The target is gamma-glutamylcyclotransferase from Flavobacteriaceae; the sequence shown may be a single domain of it. The binder is a nanobody. Both chains are numbered sequentially from their first residue.

Target sequence: MPLLFSYGTLQLPNVQISLFNRFLDGEKDSLSGFKEVKLHIKDPLVVGLSEKETHIIIEPTNNAEDIVHGIIFELTETELIRADNYETDDYKRELAMFESGKEAWVYVRK
Starting binder sequence: QVQLVESGGGLVQVGGSLRLSCVVSGSTFSNSVVGWYRQAPGKRREMVADIYTEDIIHYAGSVKGRFTISRDNAKKTSYLQMNNVKPEDTGVYYCRLLVLGIYWGQGTQVTVSS

The predicted pose of the binder on its target:
């Protein structure tokens, strides 16, 4: 099953139930070399689900001391596509290696 | 500091009953998901049940009809009522809180004996 690192609103129960009709299993993890940046979300469906107009997006810094904390969730390929549709056009999904040694998908600034 | 404290584990005979409790402190409890997971030696941790609202409750197929999860938001407590237990139910039972973040208790051992 794919692994997805979430540092934002995909952690929220109301988002998970709306997208996946279940609650995801996961573990805390962290990603080095990235920093958090605020992003204003225009999509009214995303804002309605998350109840937030400002979301977090991450971008690389080339500094290993910059750390993003989050949760690695285990999900299906179908659920990963639903997560892709929830994340706006500002995000791209790529594979990264996390502090735990796990490889997982993560949404970063396009 | 978020803290989850499980209680109620122990030895139970096949076909018997046991009630687990999980008390949550240091976090909002309403608008959270409380779940029960278990792990037997040499196996992956597996979801047993979770509860968001009285209308949004999920069970693993192996426990459906035998186990009941509930919550008391005033007491910040979740309960797992285990009925008609089987040897396969033996394991460490963990309480989990999902809110903005994920938090685990230390676990409570349940051992089903014949």
């Amino acid at each position: 099953m794919p692994l997805l690192f979430s540092y934002g609103t995909l952690q929220l129960p109301n988002v998970q139930i709306s997208l996946f009709n279940r609650f995801l299993d996961g573990e805390k993890d962290s990603l080095s070399g990235f920093k958090e940046v605020k992003l204003h979300i225009k999509d009214p469906l995303v804002v309605g689900l998350s109840e937030k107009e400002t979301h977090i997006i991450i971008e690389p810094t080339n500094n290993a001391e910059d750390i993003v904390h989050g949760i690695i969730f285990e999900l299906t390929e179908t659920e990963l596509i639903r997560a892709d549709n929830y994340e706006t056009d500002d995000y791209k999904r790529e594979l990264a290696m996390f502090e735990s040694g796990k490889e997982a998908w993560v949404y970063v600034r396009k | 500091q978020v803290q989850l404290v499980e209680s109620g584990g122990g030895l139970v005979q096949v076909g018997g009953s046991l009630r687990l409790s999980c008390v949550v402190s240091g976090s909002t409890f309403s608008n959270s998901v409380v779940g029960w997971y278990r792990q037997a030696p040499g196996k992956r941790r597996e979801m047993v049940a979770d509860i968001y609202t009285e209308d949004i409750i999920h069970y693993a197929g192996s426990v459906k009809g035998r186990f009941t999860i509930s919550r008391d938001n005033a007491k910040k407590t979740s309960y797992l009522q285990m009925n008609n237990v089987k040897p396969e139910d033996t394991g460490v039972y963990y309480c989990r809180l999902l809110v903005l973040g994920i938090y685990w208790g230390q676990g409570t051992q349940v051992t089903v004996s014949s």

The binding outcomes below were derived from how the interfaces scored in predicted structures, so structures and outcomes alike are computed, not measured.

## Y52→W and L98→I

This variant changed Y52 in CDR2 to tryptophan and L98 in CDR3 to isoleucine, and it was expected to be a much weaker binder than the parent sequence, which at this point was the starting design. In the parent sequence, Y52 lay against the target's P13 and F23, while L98 rested on the target's F73. With both edits in place, the model no longer settled on a reliable arrangement of the two chains. Tryptophan is bulkier than tyrosine and may have fitted poorly, but the two edits were not separated. The parent sequence was kept.

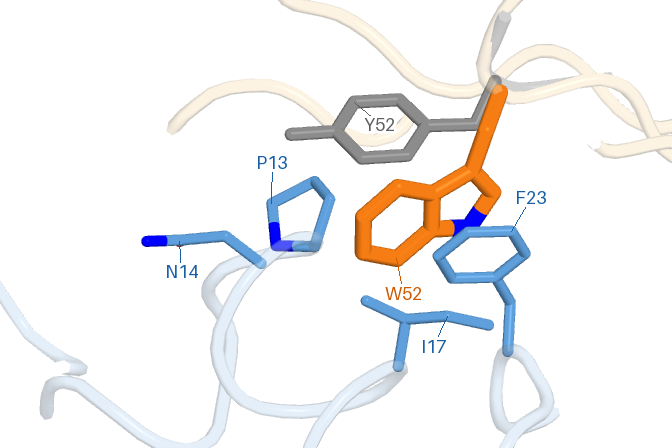
Close-up of binder edit Y52→W, with the old side chain in gray, the new one in orange and target residues P13, N14, I17 and F23 in blue; the variant is laid onto the earlier design's pose. Throughout, dashed lines are the polar contacts of just the one model drawn; some don't hold up in repeat predictions, and the text doesn't count them.

## Y52→K, I56→Q and L100→K

Here two CDR2 residues and one CDR3 residue became polar or charged: Y52→K, I56→Q and L100→K. Computed binding went down sharply. In the parent sequence, Y52 sat on P13 and F23 of the target, I56 on I17 and F23, and L100 on Q11 and L12. No dependable pose came back for the variant. A likely reason is that lysine and glutamine are poor replacements for side chains that bury greasy surface, though the trial cannot say which edit did the most harm. None was carried forward.

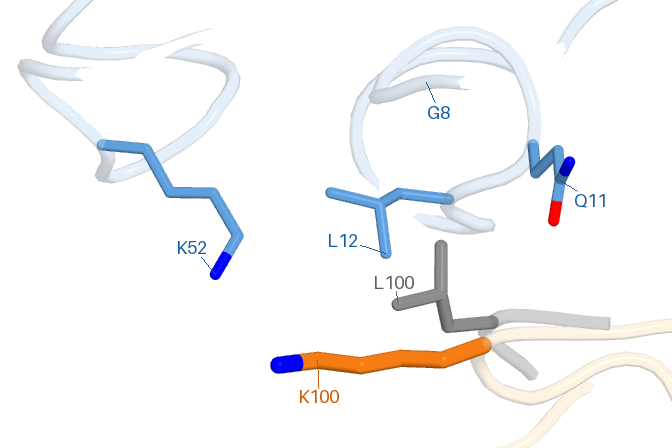
Close-up of binder edit L100→K near target residues G8, Q11, L12 and K52, with the variant laid onto the earlier design's pose.

## V33→L, V99→I and L100→G

V33→L in CDR1 was combined with V99→I and L100→G in CDR3, and the combination was expected to reduce affinity by a large margin. V33 had rested on the target's P13 and F23, V99 had only brushed Q11, L12 and P13, and L100 had covered Q11 and L12. The variant's binding mode could not be modelled with confidence. Glycine has no side chain, so the cover L100 gave those two target residues would be gone, which may be part of the cause. The parent sequence stayed as it was.

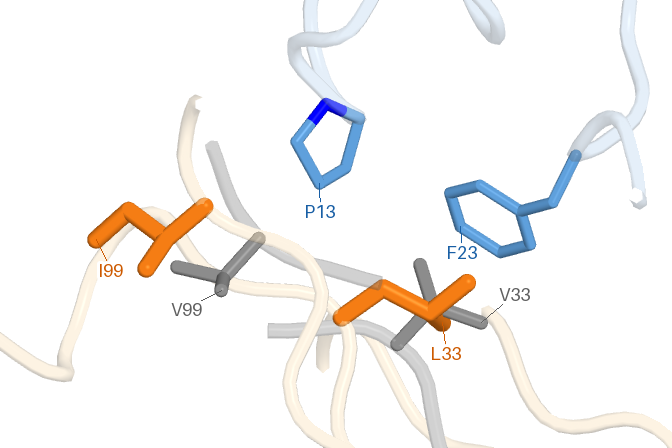
Close-up of binder edits V33→L and V99→I beside target residues P13 and F23.

## Y52→N and I56→D

Both edits fell in CDR2, Y52→N and I56→D, and the result was expected to be a far weaker binder. The parent sequence's Y52 and I56 both leaned on the target's F23, with Y52 also meeting P13 and I56 also meeting I17. Once they were replaced, the prediction gave no firm placement. Asparagine and aspartate are small and polar, and so probably a poor match for this hydrophobic patch. The edits were dropped together, leaving their separate effects unknown.

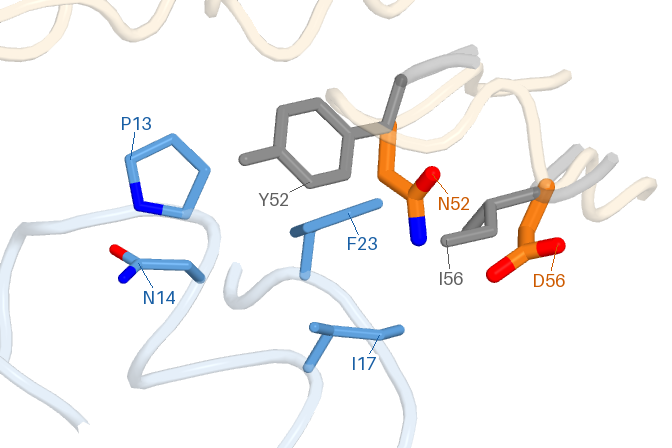
Close-up of binder edits Y52→N and I56→D around target residues P13, N14, I17 and F23, with the variant laid onto the earlier design's pose.

## L100→R and G101→A

This variant altered neighbouring CDR3 residues, L100→R and G101→A, and its computed binding was much lower than the parent sequence's. L100 had covered the target's Q11 and L12, and the backbone of G101 had formed a hydrogen bond to Q11. Neither contact could be confirmed afterwards, because the pose was uncertain. Arginine is long and charged where leucine is compact and greasy, which may have been unfavorable next to L12. The part played by alanine remains open. The parent sequence was retained.

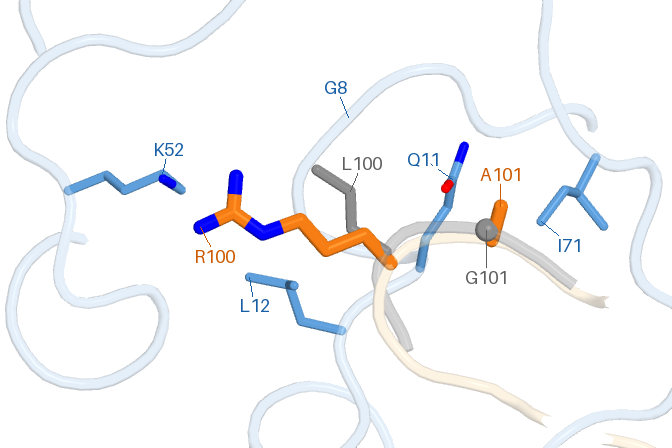
Close-up of binder edits L100→R and G101→A near target residues G8, Q11, L12, K52 and I71, with the variant laid onto the earlier design's pose.

## D50→Y, I102→F and Y103→F

With D50→Y in CDR2 and I102→F and Y103→F in CDR3, the variant was expected to bind much more weakly. D50 had made only light contact with the target's F23. I102 had nestled against G26, E27 and I71, and Y103 had lain along K28. The model lost its grip on how the chains fit together. Two of the edits added bulk, which the existing fit may not have accommodated, but the trial does not show which of the three mattered. All were left behind.

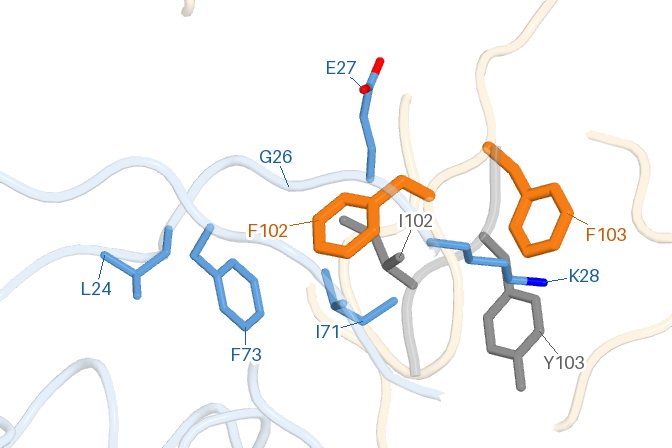
Close-up of binder edits I102→F and Y103→F near target residues L24, G26, E27, K28, I71 and F73.

## Y52→F, V99→S and L100→F

Y52→F in CDR2 joined V99→S and L100→F in CDR3, and this variant was expected to be a stronger binder than the parent sequence. F52 kept the contacts with the target's P13 and F23 and added N14. F100 held on to Q11 and L12 and reached G8 as well, while S99 made the same light contacts as V99 had. The gain may reflect the wider contact of the two phenylalanines, though the edits were never scored apart. All three were carried forward into a new parent sequence.

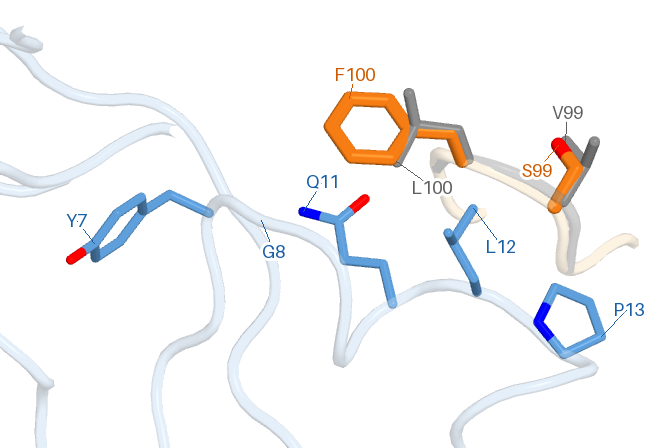
Close-up of binder edits L100→F and V99→S near target residues Y7, G8, Q11, L12 and P13.

## V33→L, S99→E and I102→M

Measured against the new parent sequence, the trio V33→L, S99→E and I102→M was expected to reduce affinity greatly. Locally, little seemed amiss: L33 still met the target's P13 and F23, E99 touched what S99 had touched, and M102 even gained E27, K28 and a backbone hydrogen bond to K28. F100 also picked up Y7. Yet the framework contacts disappeared, namely Y37 on D25 and the salt bridges from R44 to E74 and from R45 to D25. Their loss plausibly outweighed the gains. The edits were set aside.

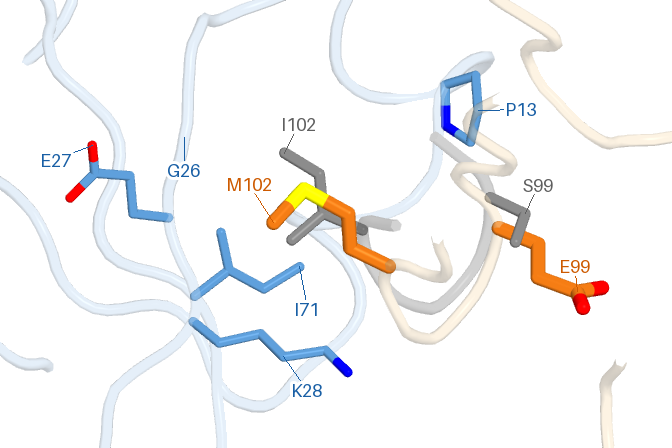
Close-up of binder edits I102→M and S99→E near target residues P13, G26, E27, K28 and I71.

## S99→W and I102→S

These two CDR3 edits, S99→W and I102→S, made a variant whose computed binding went down by a wide margin. S99 had lightly touched Q11, L12 and P13 of the target, and I102 had sat against G26 and I71. The variant's pose could not be trusted. Serine is small and polar, so it would offer I71 far less greasy surface than isoleucine did. The large tryptophan may have contributed too. The parent sequence went on unchanged.

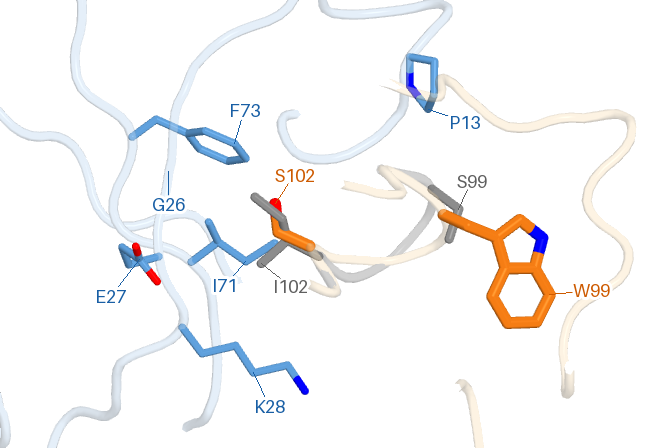
Close-up of binder edits I102→S and S99→W near target residues P13, G26, E27, K28, I71 and F73, with the variant laid onto the earlier design's pose.

## S30→D

A single edit in CDR1, S30→D, was expected to enhance affinity. Neither the serine nor the aspartate that replaced it made any lasting contact with the target, so the contacts do not explain the result. The edit did add a negative charge, but whether that charge was responsible cannot be told from the model. D30 became part of the parent sequence.

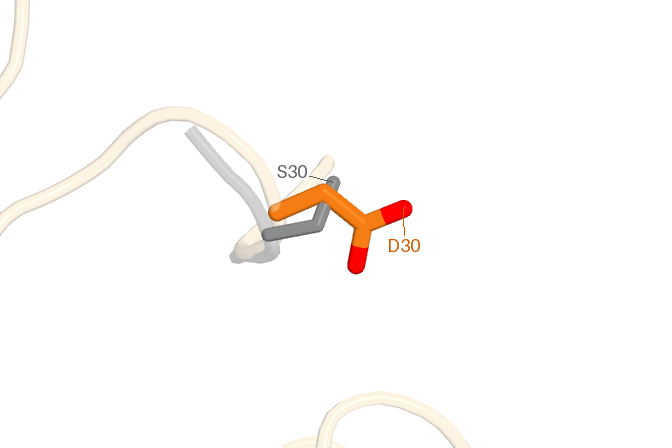
Close-up of binder edit S30→D, where no target residue is close enough to be drawn.

## N31→D and F100→L

N31→D in CDR1 was paired with F100→L in CDR3, which restored the starting residue at position 100. The pair was expected to be a stronger binder than the parent sequence. D31 stayed at the edge of the interface, grazing the target's P13 just as N31 had. L100 kept Q11 and L12 but gave up G8. Fewer contacts at position 100 would not predict a gain, and the benefit cannot be assigned to either edit. Both were carried forward.

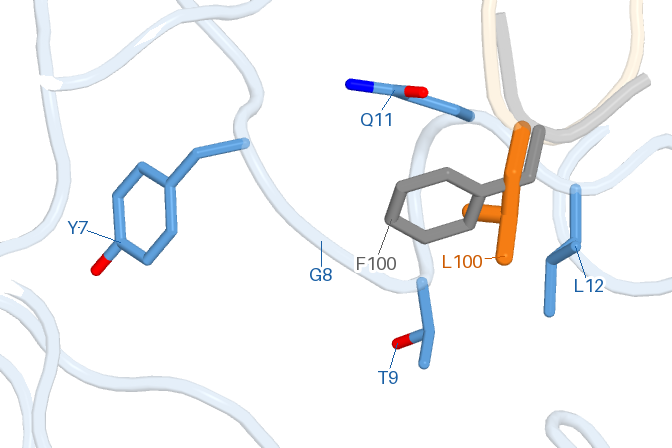
Close-up of binder edit F100→L near target residues Y7, G8, T9, Q11 and L12.

## V33→L, F52→Y and S99→Y

V33→L came back, this time with F52→Y and S99→Y, and computed binding fell heavily. L33 and Y52 met the same target residues as their predecessors: P13 and F23 for the first, and P13, N14 and F23 for the second. Y99 now lay on L12, and I102 gained a backbone hydrogen bond to K28. Once more the framework side came loose, with Y37 leaving D25, R44 leaving E74 and R45 leaving E27. That loss is the likeliest reason for the drop, but three edits shared it. None was kept.

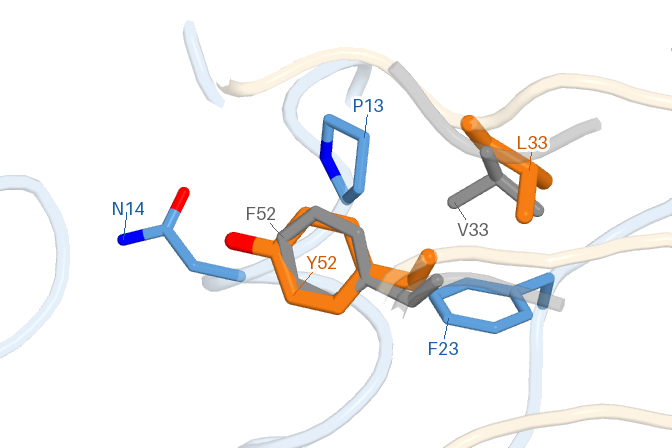
Close-up of binder edits F52→Y and V33→L near target residues P13, N14 and F23.

## D50→S and R96→K

D50→S in CDR2 and R96→K in CDR3 together gave a variant expected to bind far more weakly. In the parent sequence D50 now rested fully on the target's F23, and the side chain of R96 formed a hydrogen bond to the backbone of L24. The prediction did not hold either contact in a believable pose. Serine is smaller than aspartate and uncharged, which may have mattered, while lysine preserves arginine's positive charge but not its shape. The parent sequence remained in place.

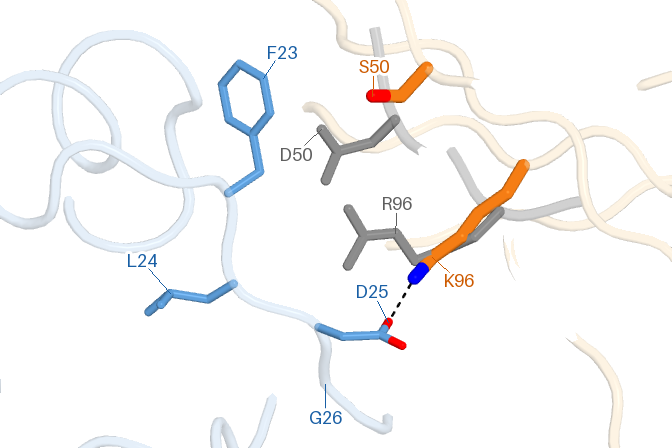
Close-up of binder edits R96→K and D50→S near target residues F23, L24, D25 and G26.

## V33→L

Tested alone, V33→L was expected to reduce affinity greatly. L33 still sat on the target's P13 and F23, and I102 gained its backbone hydrogen bond to K28, yet Y37, R44 and R45 lost D25, E74 and E27. These were the same framework losses seen when this edit had company, so V33→L was enough to produce them. Leucine is slightly larger than valine, and that extra bulk may have shifted the binder. V33 stayed.

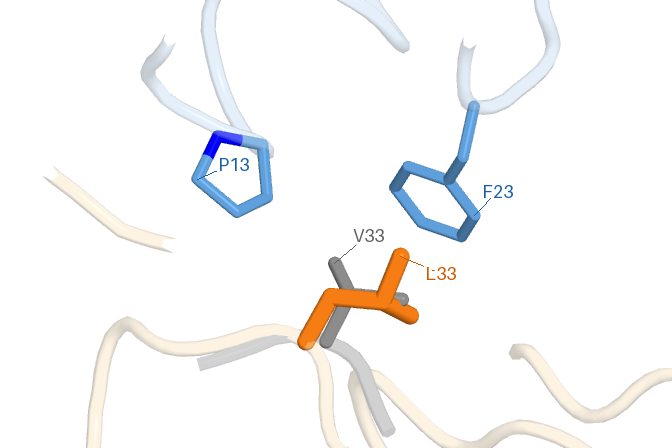
Close-up of binder edit V33→L against target residues P13 and F23.

## F52→G and I102→Y

The next variant combined F52→G in CDR2 with I102→Y in CDR3, and it was expected to be a much weaker binder. F52 had covered the target's P13, N14 and F23, and I102 had rested on G26, K28 and I71. No convincing arrangement emerged with both changed. Glycine removes the aromatic side chain altogether, a probable cost at F23, while the effect of the larger, more polar tyrosine was not isolated. Neither edit entered the parent sequence.

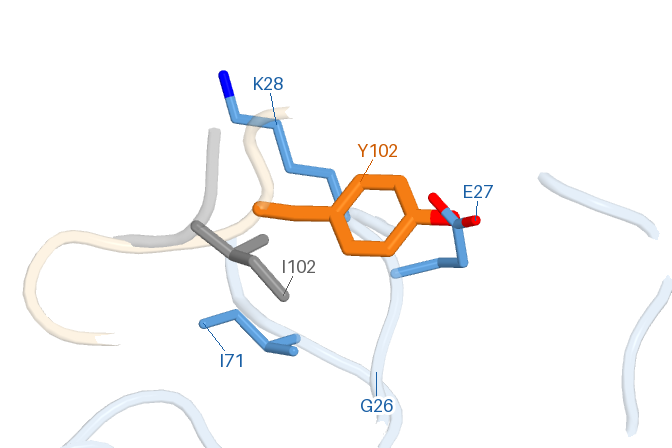
Close-up of binder edit I102→Y near target residues G26, E27, K28 and I71, with the variant laid onto the earlier design's pose.

## L98→N and S99→E

Two adjacent CDR3 edits, L98→N and S99→E, sent computed binding down steeply. L98 had lain against the target's F73, and S99 had made slight contact with Q11, L12 and P13. The modelled complex was too uncertain to show what replaced them. Polar asparagine is probably a poor partner for F73, but the added negative charge next door could also have hurt. The parent sequence was unchanged.

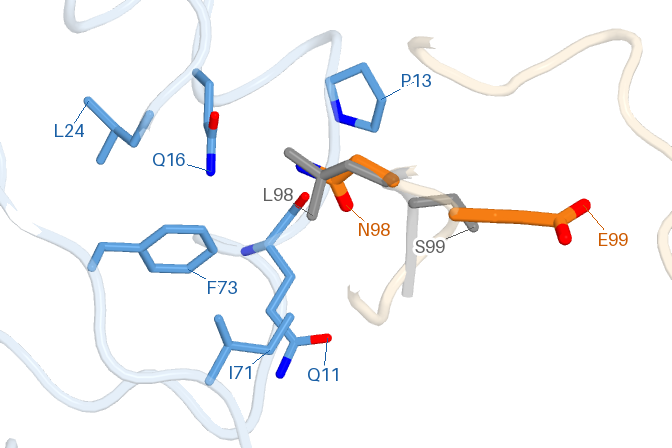
Close-up of binder edits L98→N and S99→E near target residues Q11, P13, Q16, L24, I71 and F73, with the variant laid onto the earlier design's pose.

## D50→S

On its own, D50→S was expected to make a far weaker binder. D50 had rested on the target's F23, and with serine there the pose became unreliable. The edit is therefore damaging without R96→K beside it. Losing the acidic group is one possible reason, though contact with F23 alone does not show why an acid should be needed. D50 was retained.

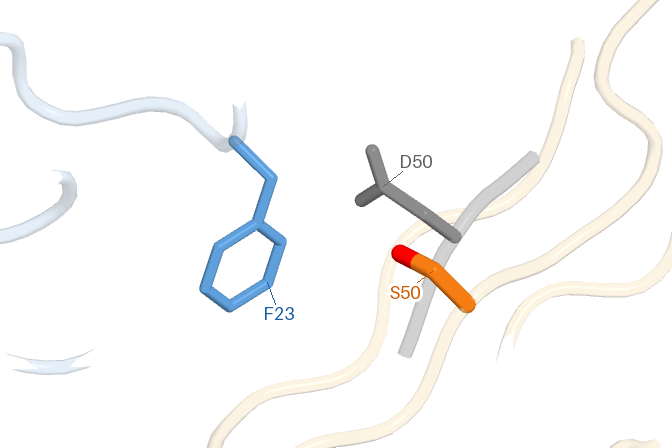
Close-up of binder edit D50→S beside target residue F23.

## D31→N, R96→A and L98→F

This variant reversed an earlier change with D31→N and added R96→A and L98→F in CDR3. It was expected to bind much more weakly, and in a different pose. The backbone of N31 now formed a hydrogen bond to the target's N85, F98 lay on R82 rather than F73, and A96 made no steady contact. Alanine cannot replace the hydrogen bond from R96's side chain to the backbone of L24, which may have helped release the original pose. The edits were not carried forward.

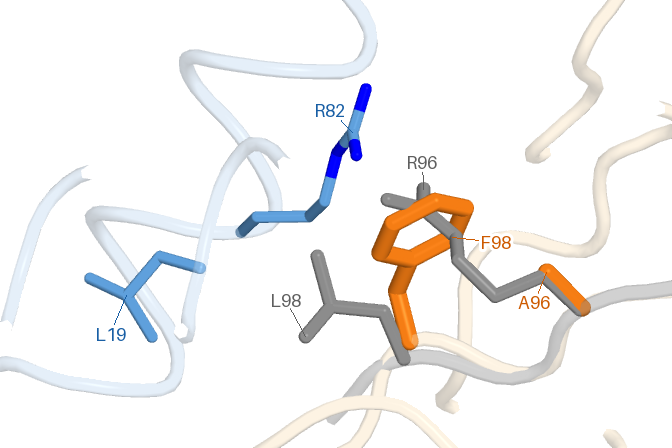
Close-up of binder edits L98→F and R96→A near target residues L19 and R82, with the old binder laid onto the new pose.

## I102→R

The single edit I102→R was expected to reduce affinity by a large margin. I102 had sat against the target's G26, K28 and I71, and no trustworthy pose survived the change. Arginine puts a positive charge where a greasy side chain had met I71 and the likewise positive K28, a plausible reason for the loss. I102 stayed.

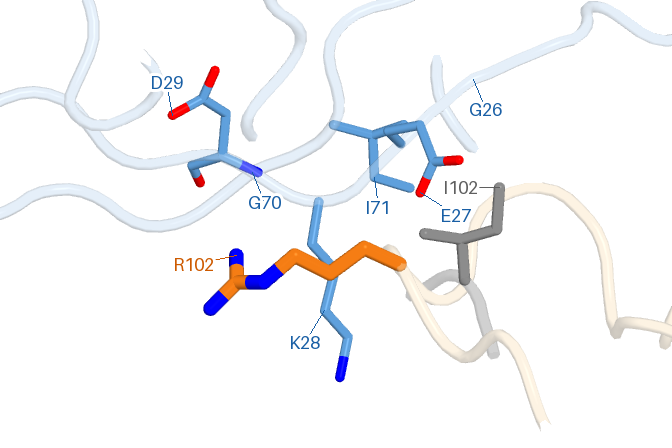
Close-up of binder edit I102→R near target residues G26, E27, K28, D29, G70 and I71, with the variant laid onto the earlier design's pose.

## The best design

The best design overall was the parent sequence left after the N31→D and F100→L variant. It differs from the start by S30→D, N31→D, Y52→F and V99→S, and is expected to be a far stronger binder than the starting design.

Final binder sequence: QVQLVESGGGLVQVGGSLRLSCVVSGSTFDDSVVGWYRQAPGKRREMVADIFTEDIIHYAGSVKGRFTISRDNAKKTSYLQMNNVKPEDTGVYYCRLLSLGIYWGQGTQVTVSS

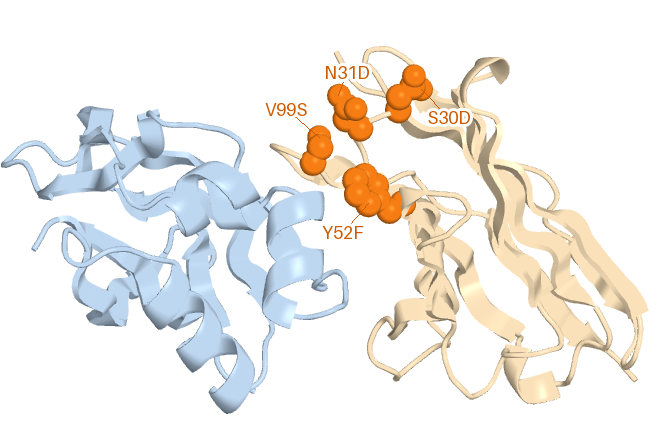
The whole final complex, with the target in pale blue, the binder in pale orange and the side chains that differ from the start as orange spheres.

## What this target wants from a binder

The predictions favor a hydrophobic CDR2 surface over the target's P13, I17 and F23. Position 52 did well with an aromatic residue, phenylalanine in the best design, while lysine, asparagine and glycine appeared only in losing combinations. I56 belongs to the same patch, and its polar replacements lost alongside changes at 52. Nearby, V33 and D50 are the clearest residues to keep: V33→L and D50→S each did great damage alone.

In CDR3, position 100 wants a greasy side chain over Q11 and L12. Both leucine and phenylalanine served, whereas lysine, arginine and glycine lost in company. I102 should stay hydrophobic and keep its shape against G26, K28 and I71: arginine failed alone, and every other replacement failed in combination. L98 on F73 and R96 at the backbone of L24 also look worth keeping, with less certainty, since their edits always came with others. Small serine suited the lightly touching position 99, and larger or charged residues there appeared only in losing combinations.

The framework adds polar anchors, with Y37 on D25, R44 paired with E74 and R45 with E27. None was edited, but all three contacts vanished whenever V33→L was modelled in a clear pose. Acidic residues at 30 and 31 are favored too, the first on its own evidence and the second only alongside F100→L, and the contacts explain neither. What to avoid, above all, is charge at 102, extra bulk at 33 and the loss of the acid at 50.